Client: The target is an XRE family transcriptional regulator from Cupriavidus.

Target sequence: MASLRQNFAHNLKRLREARGMSQDDLATSLNSDRTSISRIERTAPNVALDKVGLLAVALGVDARQLLSAKMSEASLTASHVTPPTPEDVGAAVRRYRDAAGISQKELGDRVALDRNHISRIEVGSTNIALDTLEKVATALGVSAADLLIPK

Starting minibinder: QLEEVFREVAPLLKSPEEQELFFKFERENPGFFRRLYRASMRQFERLVKRSGGKDPEKIEARVRYRLNQLILYYFRRFGSEVFEEERRRQ

Computed backbone of the complex, before any changes:
């Protein structure tokens, strides 16, 4: 199974090319140089969600589609869904944790993070990256996409 | 040109005070929005070429809309200070 990182890197390249954008053009959206996009597409690094959201806006796509294992041809059509804030993601984590009936400590134990780290994620004071998003979603029995749906 | 893009975005802002903050944001990031505009023009040219010259008005509208949304997103969400800090970390 492809990781969340691999999904993102693959989908980023595919969508960027569909939009007619060079790596340099897309890097301008990050106020950065071309090597940051090249590195993401080549090495699939553990990218922070704020950067994922900014790239989704630049490409006119839902951030959930960038993380999908199978980005459909319909996803190549422009979307205008605002990416979630760290507060939105944190609220989703809390909702699913409460629904699962587990404590912050228990969730932390499942993902090898201490309780204080889970608390900071839930209040939105931490900009988590793809690996943490994936581990938390798995521990809660939901998809990474479910955690990106604001309420 | 870039001035035309700002004229298209400014009416989407609710008040003269918000518009002043928007133009201040642009002034504090000299060249950044110009680079975004140039990148969108290159994108437009590539898409027109790929289409064989078909429906350039539709392609321009789509590219312009995305540029406007990106400018609004930068204005409302980030600010130069946040992006300068993030760039330094990279």
């Amino acid at each position: 199974m492809a990781s969340l990182r691999q999904n993102f890197a693959h989908n980023l390249k595919r969508l960027r090319e569909a939009r007619g954008m060079s790596q340099d053009d897309l890097a301008t959206s990050l106020n950065s140089d071309r090597t940051s996009i090249s590195r993401i597409e080549r090495t699939a690094p553990n990218v922070a969600l704020d950067k994922v959201g900014l790239l989704a806006v630049a490409l006119g796509v839902d951030a959930r589609q960038l993380l999908s294992a199978k980005m459909s041809e319909a996803s190549l059509t422009a979307s205008h869904v605002t990416p979630p804030t760290p507060e939105d993601v944190g609220a989703a984590v809390r909702r699913y944790r409460d629904a699962a009936g587990i404590s912050q400590k228990e969730l932390g134990d499942r993902v090898a993070l201490d309780r204080n780290h889970i608390s900071r994620i839930e209040v939105g004071s931490t900009n988590i990256a793809l690996d943490t998003l994936e581990k938390v979603a798995t521990a809660l029995g939901v998809s990474a996409a479910d955690l990106l749906i604001p309420k | 040109q870039l001035e035309e893009v700002f004229r298209e975005v400014a009416p989407l802002l609710k008040s003269p005070e918000e518009q002043e903050l928007f133009f201040k944001f642009e002034r504090e990031n000299p060249g950044f929005f110009r680079r975004l505009y140039r990148a969108s023009m290159r994108q437009f040219e590539r898409l027109v070429k790929r289409s064989g010259g078909k429906d350039p008005e539709k392609i321009e509208a789509r590219v312009r809309y995305r540029l406007n949304q990106l400018i609004l997103y930068y204005f409302r969400r980030f600010g130069s200070e946040v992006f300068e800090e993030e760039r330094r970390r990279q």

Consultant: Every structure and binding change here is a computed prediction rather than a measurement.

Client: What happens with alanine in place of the binder's Leu36 and lysine in place of Tyr74?

Consultant: Predicted affinity increases, and this design becomes the parent sequence. Lys74 keeps the tyrosine's hydrogen bond to the backbone of target Ser29 and trades packing against Ser29 and Leu54 for a hydrogen bond to target Asn31. Position 36 shifts from target Thr28 to Ser29. A flexible polar side chain may suit this polar patch, but neither swap can be credited alone.

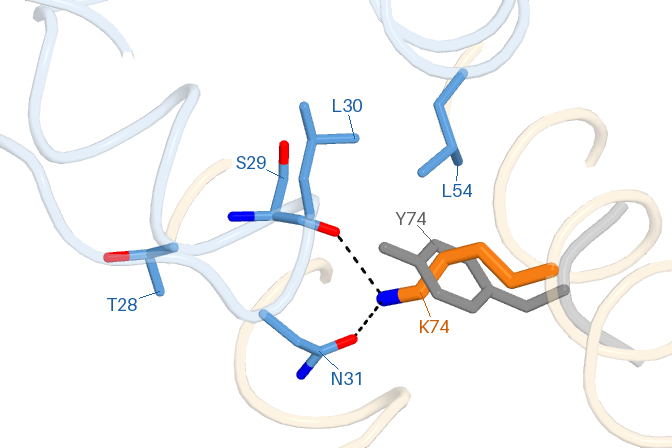
Lysine (orange) in place of Tyr74 (gray), with target residues including Ser29, Asn31 and Leu54 in blue. Throughout, dashed lines are the polar contacts of just the one model drawn; the discussion ignores those that don't recur across predictions.

Client: And arginine in place of Pro30, with asparagine in place of Gln69?

Consultant: The pair comes out ahead in the prediction and is carried forward. Position 30 has no lasting contact with the target either way. The shorter Asn69 still rests against target His80 but loses the glutamine's hydrogen bond to it, so these contacts don't explain the gain.

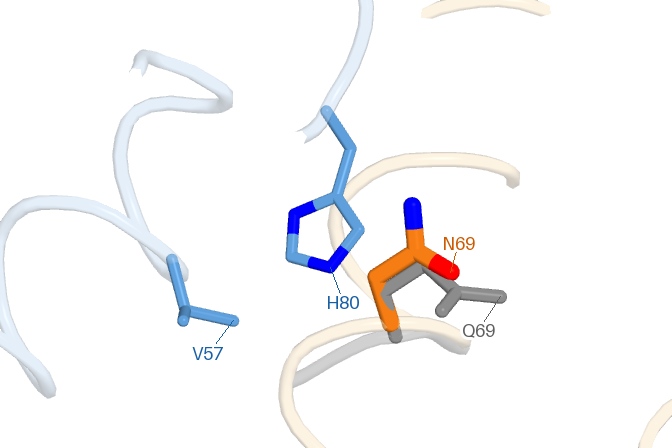
Asparagine in place of Gln69, near target Val57 and His80.

Client: How about asparagine in place of Ala39, phenylalanine in place of Arg66 and glycine in place of Asn69?

Consultant: That design falls far behind in the prediction, so the parent sequence stays. In the parent, Ala39 touches target Asp25, Arg66 lies against target Arg19, Leu59 and Gly60, and Asn69 meets target His80. The variant cannot be placed reliably, leaving its contacts unknown. Glycine might destabilize the binder's third helix.

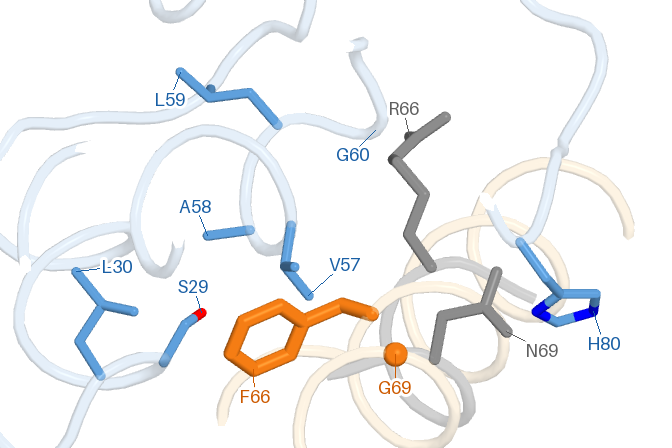
Phenylalanine in place of Arg66 and glycine in place of Asn69, with target Leu59, Gly60 and His80.

Client: What about methionine in place of Arg66 and aspartate in place of Asn69?

Consultant: Predicted affinity decreases, and neither swap is kept. Met66 removes a positive charge beside target Arg19 while still touching it, and Asp69 hydrogen-bonds to target His80. Both look helpful locally, but binder Arg50 loses its bond to the backbone of target Ala18, and binder Arg77 its salt bridge with target Asp50. Those losses may outweigh the gains.

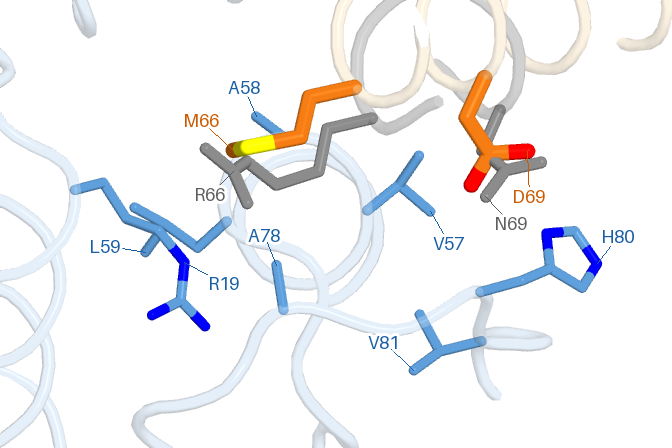
Methionine in place of Arg66 and aspartate in place of Asn69, with target Arg19, Leu59 and His80.

Client: Phenylalanine in place of Asn69, together with glutamine in place of Arg77?

Consultant: This comes out far behind in the prediction and is dropped. No dependable model of the complex emerges. Neutral glutamine cannot reproduce Arg77's salt bridge with target Asp50, and phenylalanine may be too bulky where Asn69 meets target His80.

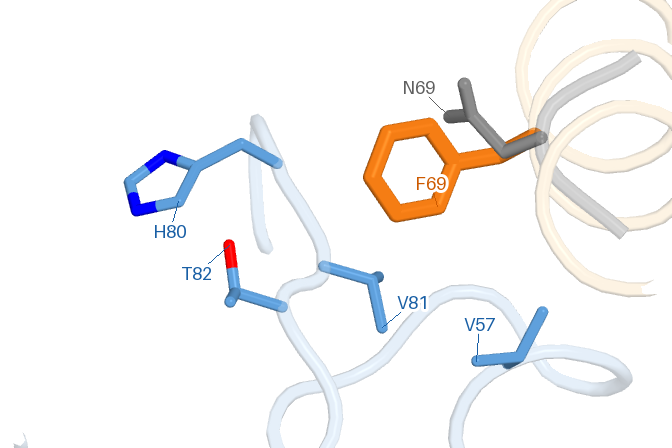
Phenylalanine in place of Asn69, near target Val57, His80 and Val81.

Client: What comes of phenylalanine in place of Leu47, glutamine in place of Arg50 and glutamate in place of Lys74?

Consultant: Predicted affinity decreases sharply, and the parent sequence stands. In its second helix, Leu47 sits against target Arg19 and Gly20, while Arg50 bonds to the backbone of target Glu17 and Ala18. The variant's position is uncertain, but glutamine may not reach that far, and glutamate cannot donate a hydrogen bond to target Ser29 as Lys74 can.

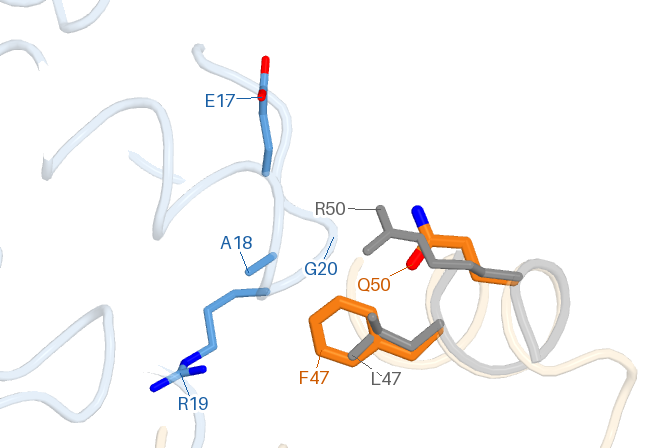
Phenylalanine in place of Leu47 and glutamine in place of Arg50, overlaid on the parent's pose beside target Glu17 through Gly20.

Client: Suppose we have glutamine in place of Lys74 and leucine in place of Arg77?

Consultant: The design comes out behind in the prediction and is set aside. Both new side chains touch target Leu54, but the hydrogen bond to target Ser29 and the salt bridge with target Asp50 are gone. Packing alone seems a poor substitute for those polar links.

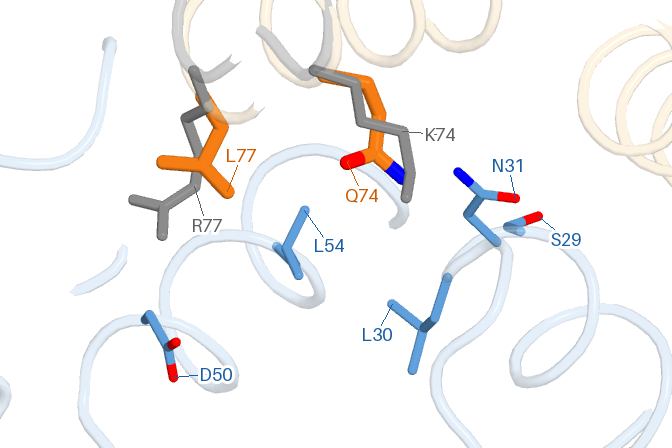
Glutamine in place of Lys74 and leucine in place of Arg77, with target Ser29, Asp50 and Leu54.

Client: And threonine in place of Arg35, glutamate in place of Gln43 and tryptophan in place of Tyr73?

Consultant: There is a large decrease in predicted affinity, so none is retained. In the parent, Arg35 only grazes target Thr28, Gln43 contacts target Met21, and Tyr73 nestles against target Leu54, Val57 and Pro83. Tryptophan could overfill that hydrophobic patch, though without a trustworthy structure the cause stays open.

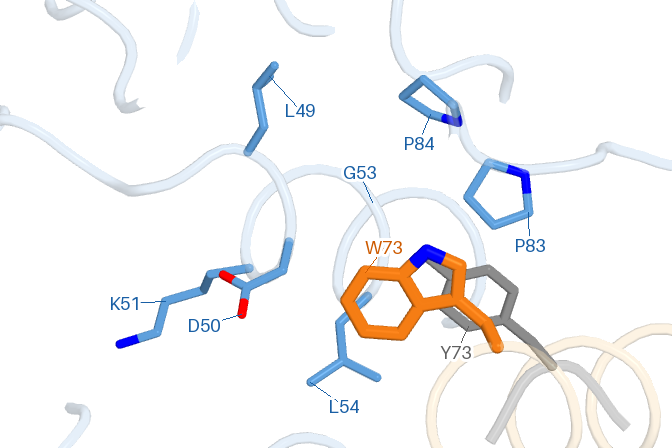
Tryptophan in place of Tyr73, near target Gly53, Leu54 and Pro83.

Client: How about glutamate in place of Pro11, glutamate in place of Arg62 and tyrosine in place of Phe78?

Consultant: This design comes out ahead in the prediction and becomes the parent sequence. None of these positions touches the target consistently, before or after, so contacts offer no explanation. An effect on the binder's own fold or charge is possible.

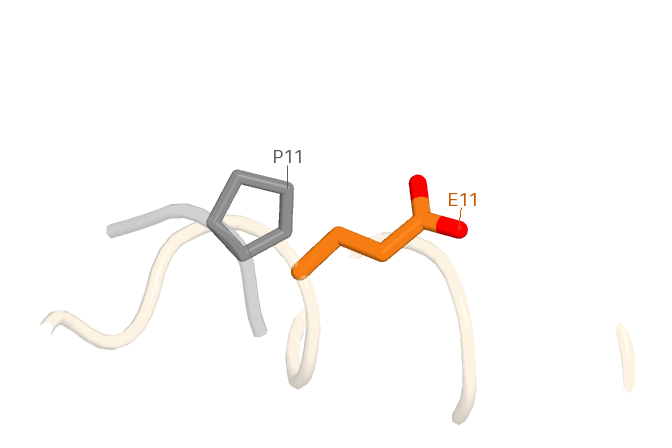
Glutamate in place of Pro11, with no target residue near enough to show.

Client: What about histidine in place of Arg46 and aspartate in place of Leu47?

Consultant: Predicted affinity decreases steeply, and both swaps are discarded. Arg46 forms a salt bridge with target Asp25 and bonds to the backbone of target Gly20. His46 bonds to the backbone of target Arg19 instead, with no salt bridge. Asp47 hardly reaches that arginine, whereas leucine rests on it and Gly20. The hold on this target loop probably depends on both charge and nonpolar packing.

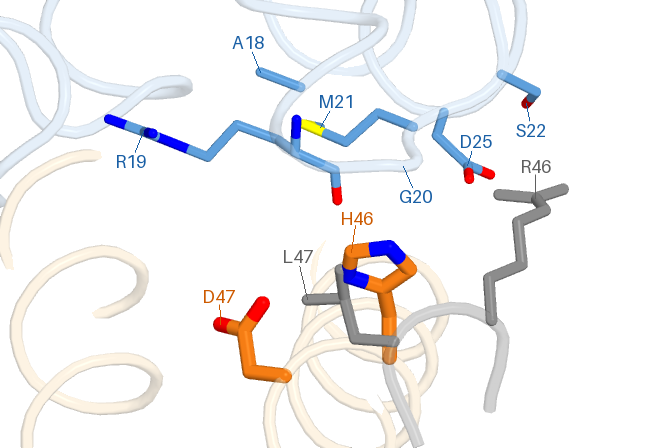
Histidine in place of Arg46 and aspartate in place of Leu47, with target Arg19, Gly20 and Asp25.

Client: Serine in place of Ala36, plus aspartate in place of Arg42?

Consultant: The prediction puts it behind, leaving the parent sequence unchanged. Position 36 just brushes target Thr28 either way. At 42, a salt bridge with target Asp25 gives way to neighboring negative charges, and that repulsion is the likelier cause.

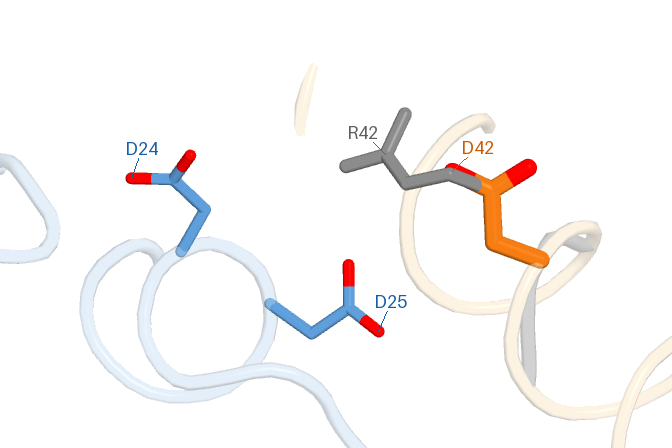
Aspartate in place of Arg42, beside target Asp24 and Asp25.

Client: What happens with methionine in place of Tyr73 and threonine in place of Lys74?

Consultant: It lands far behind in the prediction and goes no further. How it would sit on the target is unclear. Methionine lacks the ring that covers target Leu54, Val57 and Pro83, and threonine is probably too short for lysine's bond to target Ser29.

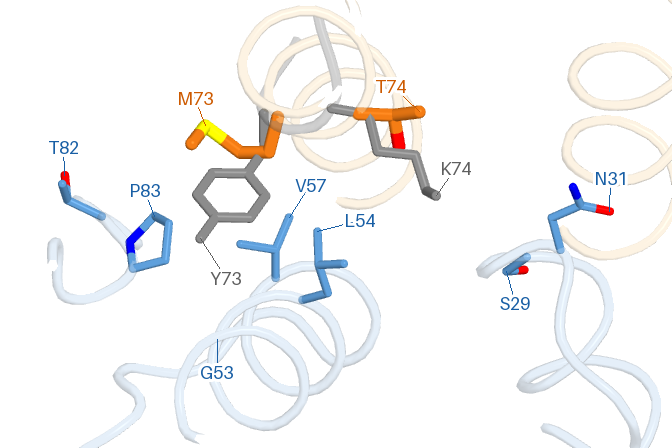
Methionine in place of Tyr73 and threonine in place of Lys74, with target Ser29, Leu54, Val57 and Pro83.

Client: And tryptophan in place of Gln43, threonine in place of Arg50 and tyrosine in place of Arg66?

Consultant: Predicted affinity decreases greatly, so the parent sequence remains. The model finds no convincing arrangement. Threonine likely cannot span Arg50's distance to target Glu17 and Ala18, and the rings may crowd target Met21 and Arg19, where Gln43 and Arg66 lie.

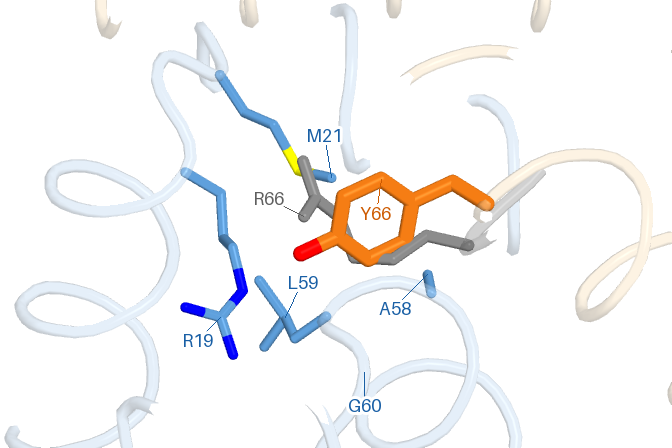
Tyrosine in place of Arg66, overlaid on the parent's pose near target Arg19, Leu59 and Gly60.

Client: How about lysine in place of Arg35 and alanine in place of Lys74?

Consultant: That pair comes out behind in the prediction and is not adopted. In the current parent, Arg35 leans on target Thr28 and bonds to the backbone of target Ser32, whereas Lys35 only skims Thr28. Ala74 gives up target Ser29 and Leu54, and binder Arg77 loses its salt bridge with target Asp50. Side-chain reach may matter at both swapped positions.

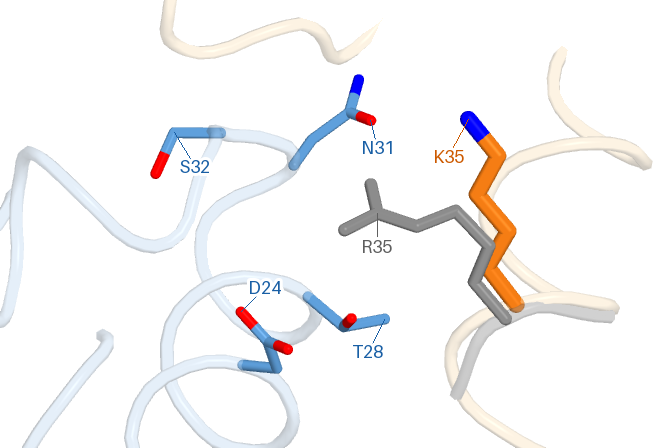
Lysine in place of Arg35, near target Thr28, Asn31 and Ser32.

Client: What about tryptophan in place of Gln43 with phenylalanine in place of Leu47?

Consultant: Predicted affinity decreases by a wide margin, and neither is carried forward. Gln43 and Leu47 fit against the target from Arg19 to Met21. The new contacts cannot be read with confidence, but that stretch may lack room for large rings.

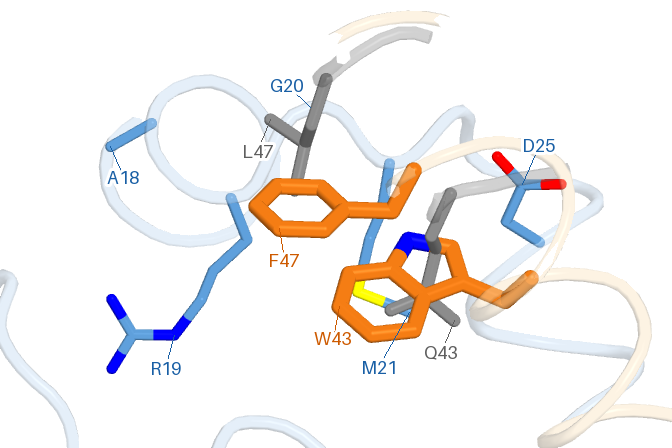
Tryptophan in place of Gln43 and phenylalanine in place of Leu47, with target Arg19, Gly20 and Met21.

Client: Which design is best overall?

Consultant: The one carrying Glu11, Arg30, Ala36, Glu62, Asn69, Lys74 and Tyr78, which comes out far ahead of the start in the prediction, with a confidently modelled interface.

Its sequence: QLEEVFREVAELLKSPEEQELFFKFERENRGFFRRAYRASMRQFERLVKRSGGKDPEKIEAEVRYRLNNLILYKFRRYGSEVFEEERRRQ

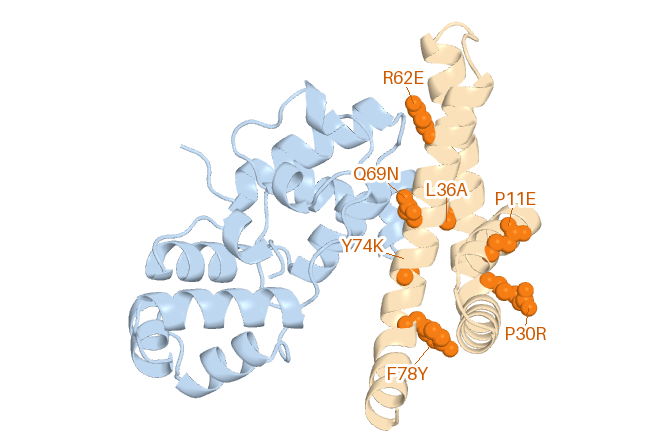
The whole final complex, with the target pale blue, the binder pale orange and side chains that differ from the start as orange spheres.

Client: So what does this target want from a binder?

Consultant: The predictions favor long, positive side chains around a hydrophobic center, although swaps always come in groups, so each position's role is inferred. On the binder's second helix, that means Arg42 and Arg46 for target Asp25, Arg35 and Arg50 for backbone hydrogen bonds, and moderately sized Gln43 and Leu47 against target Arg19 to Met21.

On the third helix, they favor nonpolar Leu70 and aromatic Tyr73 over the patch around target Val57, Lys74 for the backbone of target Ser29, and Arg77 for target Asp50. Binder Arg66 looks unfavorable beside target Arg19, yet every design replacing it falls behind.

The predictions argue against acidic residues at binder positions 42, 47 and 74, added aromatic bulk at 43, 47, 66, 69 and 73, and shortening the side chains that supply the salt bridges and backbone hydrogen bonds.